Biochemist: Which surface does the binder cover on our target, a viral ryanodine receptor Ryr domain-containing protein?

Structural biologist: A largely helical patch that mixes charged, polar and hydrophobic side chains. All structures and binding outcomes here are computed rather than measured.

Biochemist: The target sequence is: MLTVEQIAKVCHETCRCYNLLLGDDSLRSWSESEDWQKESCIIGVKSILQNPDMTPEESHNGWLAVKRADGWKYGEIKDSVLKTHPCVVEYDELPMEQRIKDELFVSIVTSLM

The starting binder is an antibody Fv: VH: QVQLQESGPGLVKPSETLSLTCTVSGFPINLYKWHWVRQAPGKGLEWLGVIEDLGRTEYNTPFTSRLTISVDTSKNQFSLKLSSVTAADTAVYYCARQYLSYLAHWGQGTLVTVSS VL: EIVLTQSPDFQSVTPKEKVTITCRASQSVDNDLHWYQQKPDQSPKLLIKHASTLESGIPSRFSGSGSGTDFTLTINSLEAEDAATYYCQQLSNGRITFGQGTKLEIK

Backbone model:
Amino acid sequence: MLTVEQIAKVCHETCRCYNLLLGDDSLRSWSESEDWQKESCIIGVKSILQNPDMTPEESHNGWLAVKRADGWKYGEIKDSVLKTHPCVVEYDELPMEQRIKDELFVSIVTSLM
Amino acid sequence: QVQLQESGPGLVKPSETLSLTCTVSGFPINLYKWHWVRQAPGKGLEWLGVIEDLGRTEYNTPFTSRLTISVDTSKNQFSLKLSSVTAADTAVYYCARQYLSYLAHWGQGTLVTVSS
Amino acid sequence: EIVLTQSPDFQSVTPKEKVTITCRASQSVDNDLHWYQQKPDQSPKLLIKHASTLESGIPSRFSGSGSGTDFTLTINSLEAEDAATYYCQQLSNGRITFGQGTKLEIK
Repeated sequence: MLTVEQIAKVCHETCRCYNLLLGDDSLRSWSESEDWQKESCIIGVKSILQNPDMTPEESHNGWLAVKRADGWKYGEIKDSVLKTHPCVVEYDELPMEQRIKDELFVSIVTSLM
Repeated sequence: QVQLQESGPGLVKPSETLSLTCTVSGFPINLYKWHWVRQAPGKGLEWLGVIEDLGRTEYNTPFTSRLTISVDTSKNQFSLKLSSVTAADTAVYYCARQYLSYLAHWGQGTLVTVSS
Repeated sequence: EIVLTQSPDFQSVTPKEKVTITCRASQSVDNDLHWYQQKPDQSPKLLIKHASTLESGIPSRFSGSGSGTDFTLTINSLEAEDAATYYCQQLSNGRITFGQGTKLEIK
């Protein structure tokens, strides 16, 4: 039986591999990731485990609500000091390649549960 | 922004039950782990217990027979009840949110005095 | 239960001095040892996480080191505002323990 952290690590590393396909090597490995990134991923996994029928949009909306409550705002560059993130937007404003990450996340969690 | 606020009576009589509530603003309480920590006047920090995201609790050993931590998701609150209090339970009580293995967000604390 | 023992309990310090506070764990906590600062009449404030990583907004004169059982918090060139009580903390099996605290006062 996988733990929540083990599932979160799989989700994170899968997204990192997907980013490399897109030419984006900016995501660090799970062990090298900042605490805010690990916590966000863990909360996302718990959220889906509590509602397995969750759609990718609902997953993003949950993440978005948590980020906004934590003081995060839209910014083109991820910055944990300024609390800016390019995905702090409504789901229909996300680029397609980012929406696919939400689909991957939900699919992985539901497959491993 | 995460804000935690302790509330409850500041004065409790010996042998009665101390009851406190922590109200959490703008954050889904059922996805996190929430702690109570207290500090007697002039003393250090003492961990009381935690309620986890699925409702499991862990209590510090001296308090296992007297302490109950619970959550009310509909009000976005979690609560502490400590039964059979004495003057030794006089302290500032803090609620806090767990981030991985540390407590990044703390309430401002509320003083509870146990006195006749 | 993992017991955290801080040293010293109390230190009277002069501004600009280097201050060292230690925390010893009764069992290994790897690098999961965190430091808090508490000023009078305030809630504790996270200073250092995972033994050596400064929390956002904490001045660079603070640093932490150690792993396993022996940990150190260092204040390089103490400022008057650093007069406070400092606590180390660990979490193991869902249970938290704090060190007994180290109080720094200005001479």

Its heavy and light chain residues take the prefixes H: and L:, numbered sequentially along each chain, and target residues take no prefix. Each mutant is made from the best design so far, the template, and compared with it. Is predicted binding up, down or flat after H:D53F?

Structural biologist: Down, so the start remains the template. The change puts an aromatic ring in place of a carboxylate in CDR-H2. Neither version has a reliable modelled position on the target, so contacts cannot explain the drop.

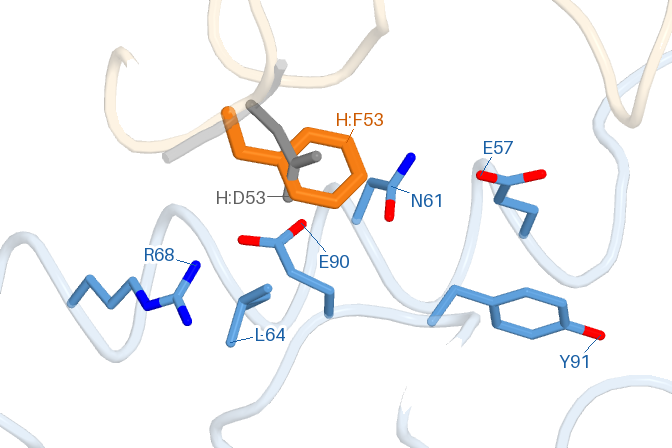
H:D53F with the old binder overlaid on the new pose, showing the old side chain in gray, the new in orange, and target residues including E57, N61, L64 and R68 in blue. Dashes in these pictures mark polar contacts in a single prediction; the text follows the consensus of the predictions, so the two can differ.

Biochemist: Is H:E52D expected to enhance or reduce affinity?

Structural biologist: It is expected to reduce it. This CDR-H2 side chain keeps its charge and shortens by one methylene. The placement is uncertain before and after, which leaves the cause open, and H:E52 stays.

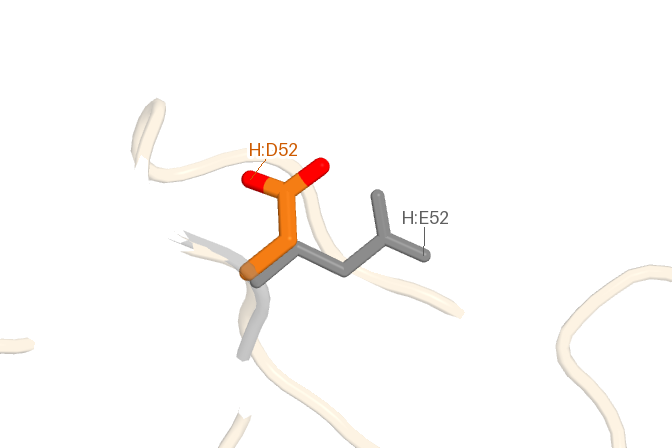
A close view of H:E52D, with no target residue near enough to draw.

Biochemist: Does H:Y99E loosen the predicted hold on the target?

Structural biologist: No, the predicted hold becomes far firmer, and this mutant is the new template. The Fv now adopts a well-defined pose, with H:E99 in CDR-H3 resting against the target's E39. Two acids are an unlikely pair, so that contact hardly explains the gain. Removing the bulky tyrosine may help the loop settle, but that is an inference.

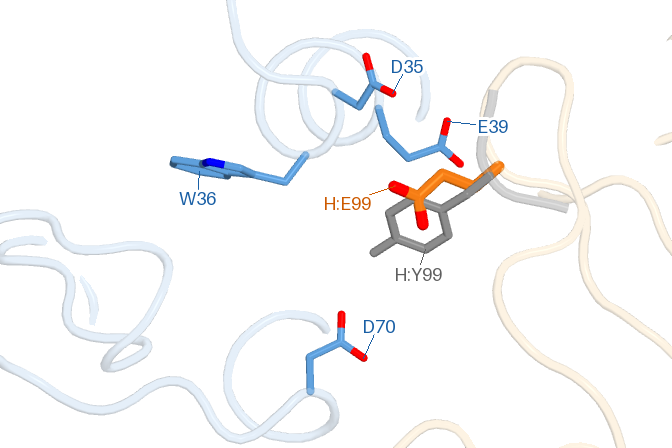
H:Y99E with target residues D35, W36, E39 and D70.

Biochemist: With H:E99 in place, is H:D53F predicted to bind better, worse or the same as the template?

Structural biologist: Far worse. In the template, H:D53 lies against the target's K46 and forms a salt bridge with it. Phenylalanine cannot supply that charge, and the mutant has no dependable pose. This suggests that K46 needs an acidic partner when the binder covers it.

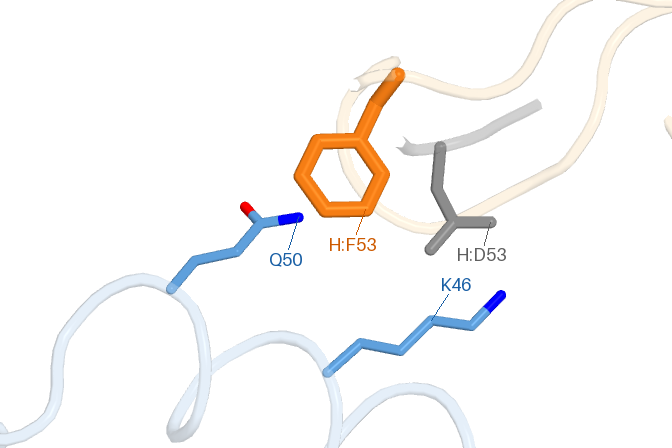
H:D53F overlaid on the template's pose, beside target residues K46 and Q50.

Biochemist: Up, down or flat for modelled binding after H:L31D?

Structural biologist: Sharply down. H:L31, in CDR-H1, nestles against I43, K46 and S47 on a target helix, and with aspartate there the docking becomes uncertain. Leucine probably suits the nonpolar surface of I43 and the hydrocarbon stem of K46, where a carboxylate would be costly to bury despite the nearby positive charge.

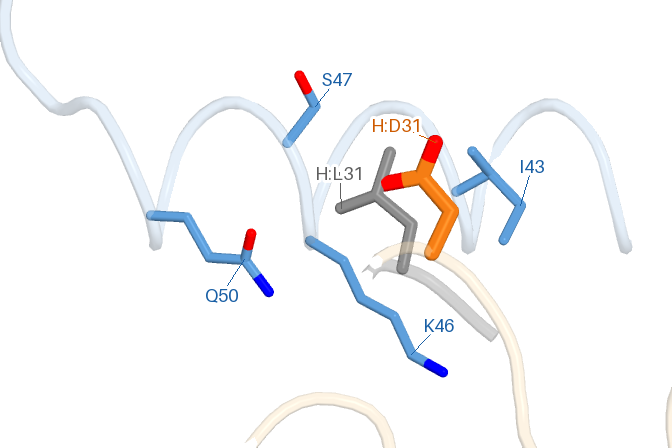
H:L31D overlaid on the template's pose, with target residues I43, K46, S47 and Q50.

Biochemist: Should we expect H:L100R to raise or lower affinity?

Structural biologist: It is expected to lower it greatly. H:L100 in CDR-H3 leans on the target's D35. Arginine might seem a natural partner for that acid, yet no trustworthy pose emerges. Its length, or repulsion from the target's nearby K38, could be responsible.

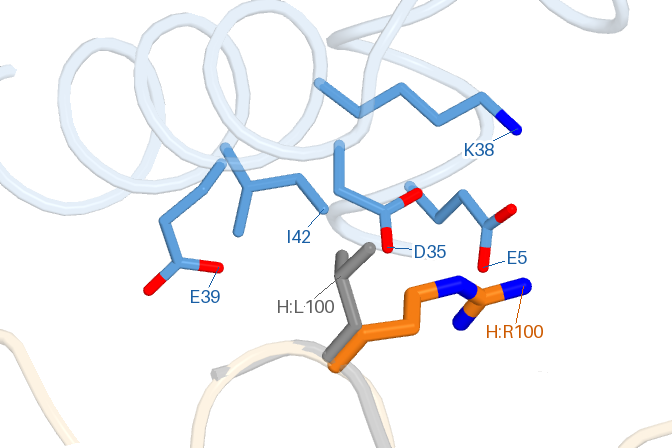
H:L100R overlaid on the template's pose, near target residues D35, K38, E39 and I42.

Biochemist: Does H:L100V weaken the modelled grip?

Structural biologist: Yes, the modelled grip is much weaker, and the placement is again unreliable. Valine is still hydrophobic, but it is shorter and branches next to the backbone. I infer that leucine's reach and shape matter where it meets D35.

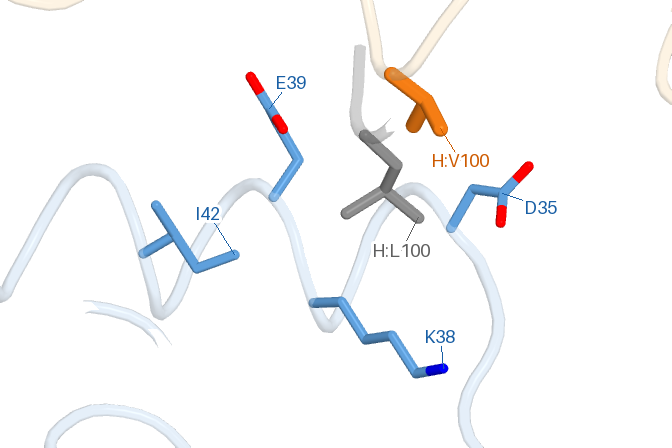
H:L100V among target residues D35, K38, E39 and I42.

Biochemist: Is the mutant combining H:D53F and L:E55D a better, worse or equal binder in the predictions?

Structural biologist: Far worse, with no settled pose. It gives up the acid that pairs with K46, while L:E55 in CDR-L2 has no consistent target contact to lose. H:D53F alone already causes a large drop, so the light chain change is hard to judge, beyond offering no rescue.

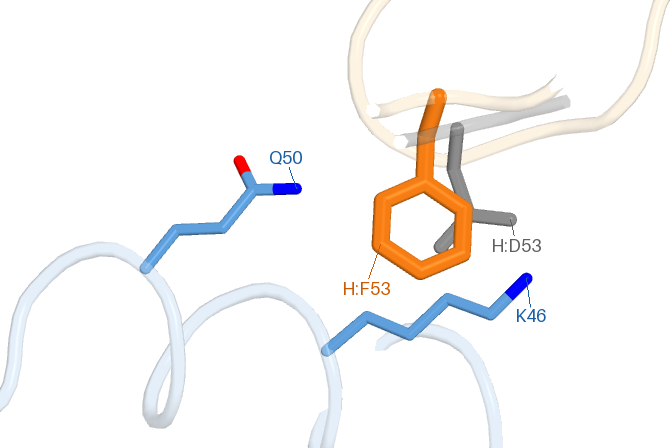
The H:D53F site of the double mutant, overlaid on the template's pose, with target residues K46 and Q50.

Biochemist: And H:D53F with H:E99Q: is computed binding up, down or flat?

Structural biologist: Far down. The salt-bridging aspartate goes again, and the glutamate that touches E39 becomes a neutral amide. That might ease repulsion between the acids, but the mutant cannot be placed with confidence, and the separate effect of H:E99Q is unknown. The template still carries only H:Y99E.

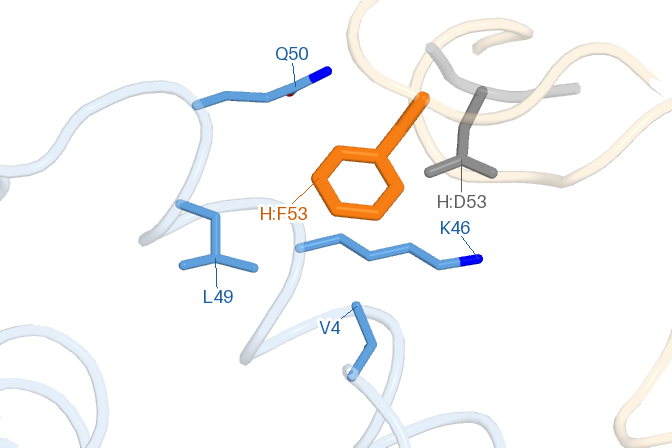
The H:D53F site of this mutant, with target residues V4, K46, L49 and Q50.

Biochemist: Is H:K33D together with H:D53F expected to enhance or reduce affinity?

Structural biologist: It is expected to enhance it greatly, and both changes enter the template. H:K33 in CDR-H1 only grazes K46, like charge beside like, whereas H:D33 takes over the salt bridge from position H:53. H:F53 now lies against V4, K46, L49 and Q50, with a backbone hydrogen bond to Q50. Nearby, H:N30 loses a hydrogen bond to Q50, but it and H:L54 gain close contact with that residue, and H:L100 reaches K38.

Since H:D53F alone does so poorly, the likely reading is that the ring can use the hydrophobic patch once K46 has another partner. No mutant shows what H:K33D does alone.

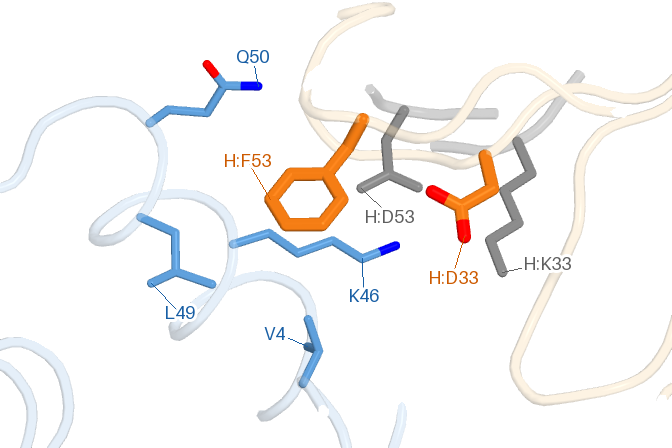
H:K33D and H:D53F with target residues V4, K46, L49 and Q50.

Biochemist: Does H:F27V reduce the predicted hold?

Structural biologist: No, the predicted hold is about the same, and the template stays. H:F27 in CDR-H1 touches V66 and D70, while valine makes no lasting contact. Those contacts apparently contribute little.

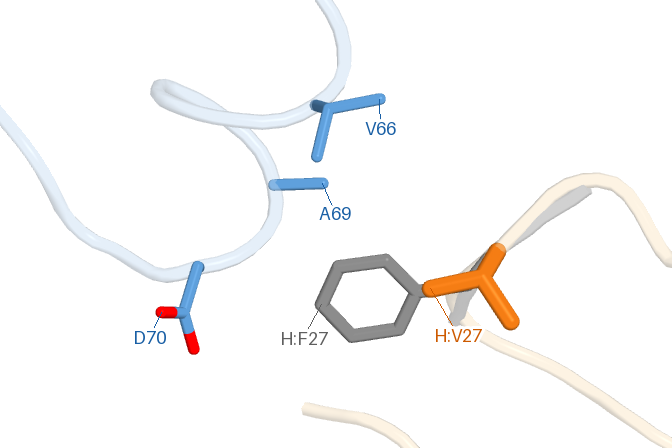
H:F27V with target residues V66, A69 and D70.

Biochemist: Is H:L100D modelled to bind better, worse or the same?

Structural biologist: Far worse. Leucine contacts D35 and K38 and makes a backbone hydrogen bond to E39, whereas aspartate merely brushes E39. The H:D33 salt bridge to K46, the H:E99 contact with E39 and the H:Y102 hydrogen bond to D35 also disappear. An extra negative charge near D35 and E39 plausibly unsettles the wider interface.

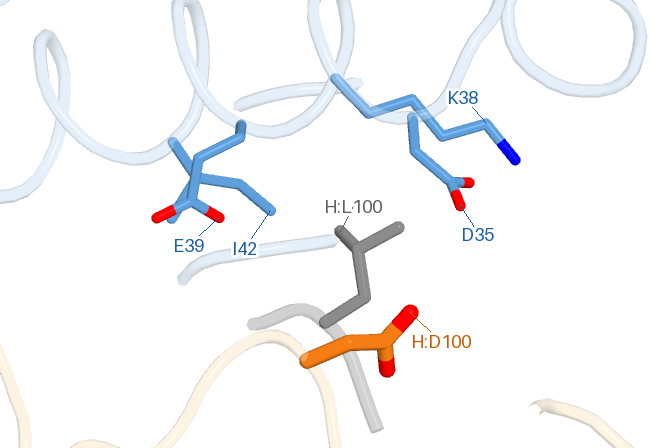
H:L100D with target residues D35, K38, E39 and I42.

Biochemist: Does predicted binding go up, go down or stay flat with H:L100N?

Structural biologist: Down, though less steeply than with aspartate. Asparagine hydrogen bonds to D35, but leucine's contacts are lost, as is the salt bridge from the framework residue L:K49 to D35. Taken with arginine, valine and aspartate, this suggests a preference for an uncharged side chain shaped like leucine.

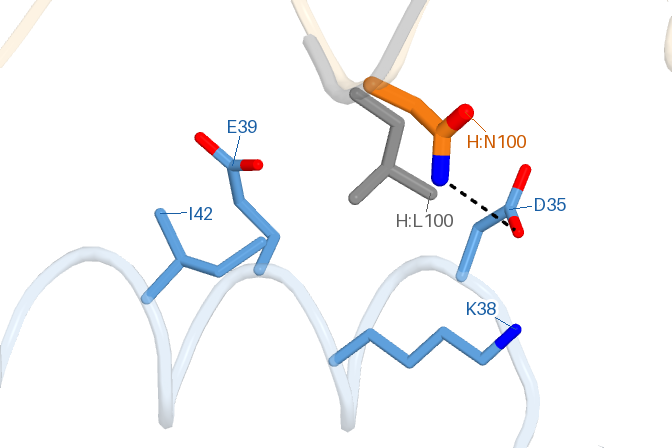
H:L100N with target residues D35, K38, E39 and I42.

Biochemist: Would H:Y102K be expected to enhance or reduce affinity?

Structural biologist: It is expected to do neither, so tyrosine stays. In CDR-H3, H:Y102 touches D35 and hydrogen bonds to it. Lysine makes a salt bridge there instead, but L:K49 loses its own, so one ion pair may simply replace another.

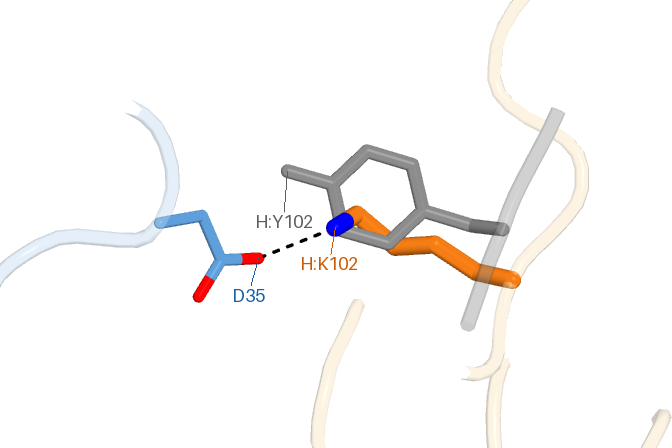
H:Y102K beside target residue D35.

Biochemist: Does H:D33Y loosen the computed hold?

Structural biologist: Yes, the computed hold is greatly reduced. Tyrosine lies against K46 but cannot form the salt bridge. H:L31 gains a backbone hydrogen bond to K46, and H:N30 trades its packing against Q50 for a hydrogen bond, yet these seem poor compensation for the missing charge.

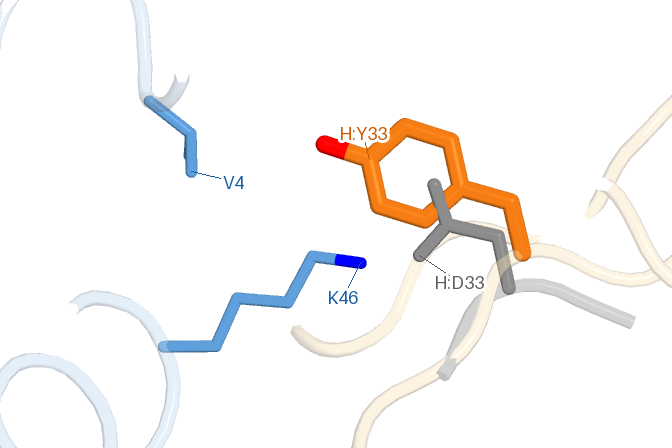
H:D33Y with target residues V4 and K46.

Biochemist: Is H:F53I better, worse or the same as the template for predicted binding?

Structural biologist: Far worse. Isoleucine still meets K46 and Q50, but loses V4, L49 and the backbone hydrogen bond to Q50. Packing also lapses between H:N30 and Q50, H:L31 and K46, and H:E99 and E39. The broad ring seems to span a patch that the smaller side chain cannot.

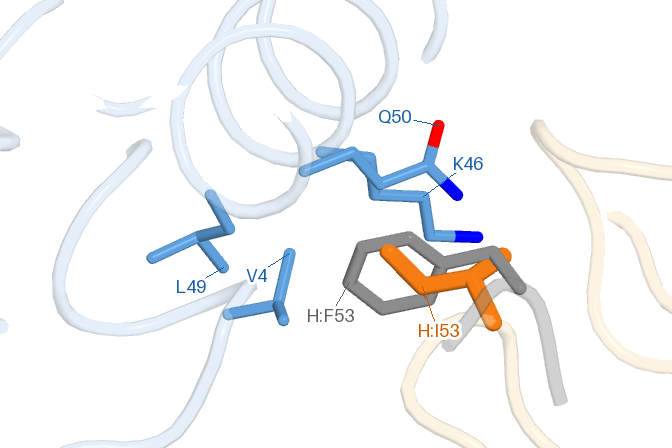
H:F53I with target residues V4, K46, L49 and Q50.

Biochemist: Which design comes out best overall?

Structural biologist: The one carrying H:K33D, H:D53F and H:Y99E, which has a confidently modelled interface and is predicted to bind far better than the start. Its sequence is: VH: QVQLQESGPGLVKPSETLSLTCTVSGFPINLYDWHWVRQAPGKGLEWLGVIEFLGRTEYNTPFTSRLTISVDTSKNQFSLKLSSVTAADTAVYYCARQELSYLAHWGQGTLVTVSS VL: EIVLTQSPDFQSVTPKEKVTITCRASQSVDNDLHWYQQKPDQSPKLLIKHASTLESGIPSRFSGSGSGTDFTLTINSLEAEDAATYYCQQLSNGRITFGQGTKLEIK

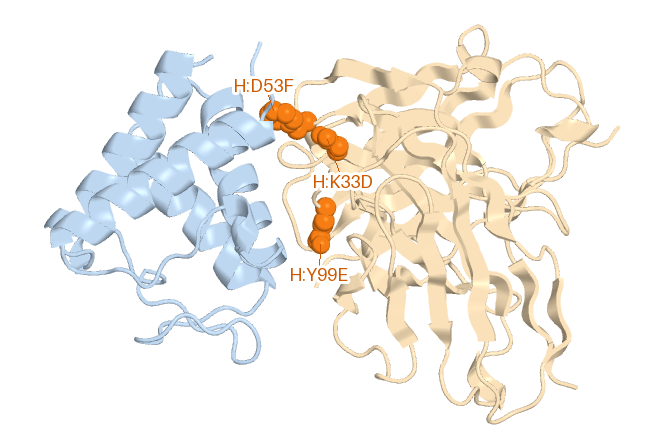
The whole final complex, with the target in pale blue, the binder in pale orange and the side chains that differ from the start as orange spheres.

Biochemist: What does this target want from a binder?

Structural biologist: The predictions favor an acid paired with the target's K46 and hydrophobic packing around it. H:D33 supplies the charge, the ring of H:F53 reaches V4 and L49, and H:L31 covers I43. In CDR-H3 they favor leucine at H:100, against D35 and K38, and glutamate over tyrosine at H:99, for reasons the contacts leave unclear. H:27 tolerates valine, and H:102 can meet D35 with tyrosine or lysine. They disfavor leaving K46 without an acidic partner, putting aspartate at H:31, trading the H:F53 ring for isoleucine, and making H:100 charged, polar or shorter.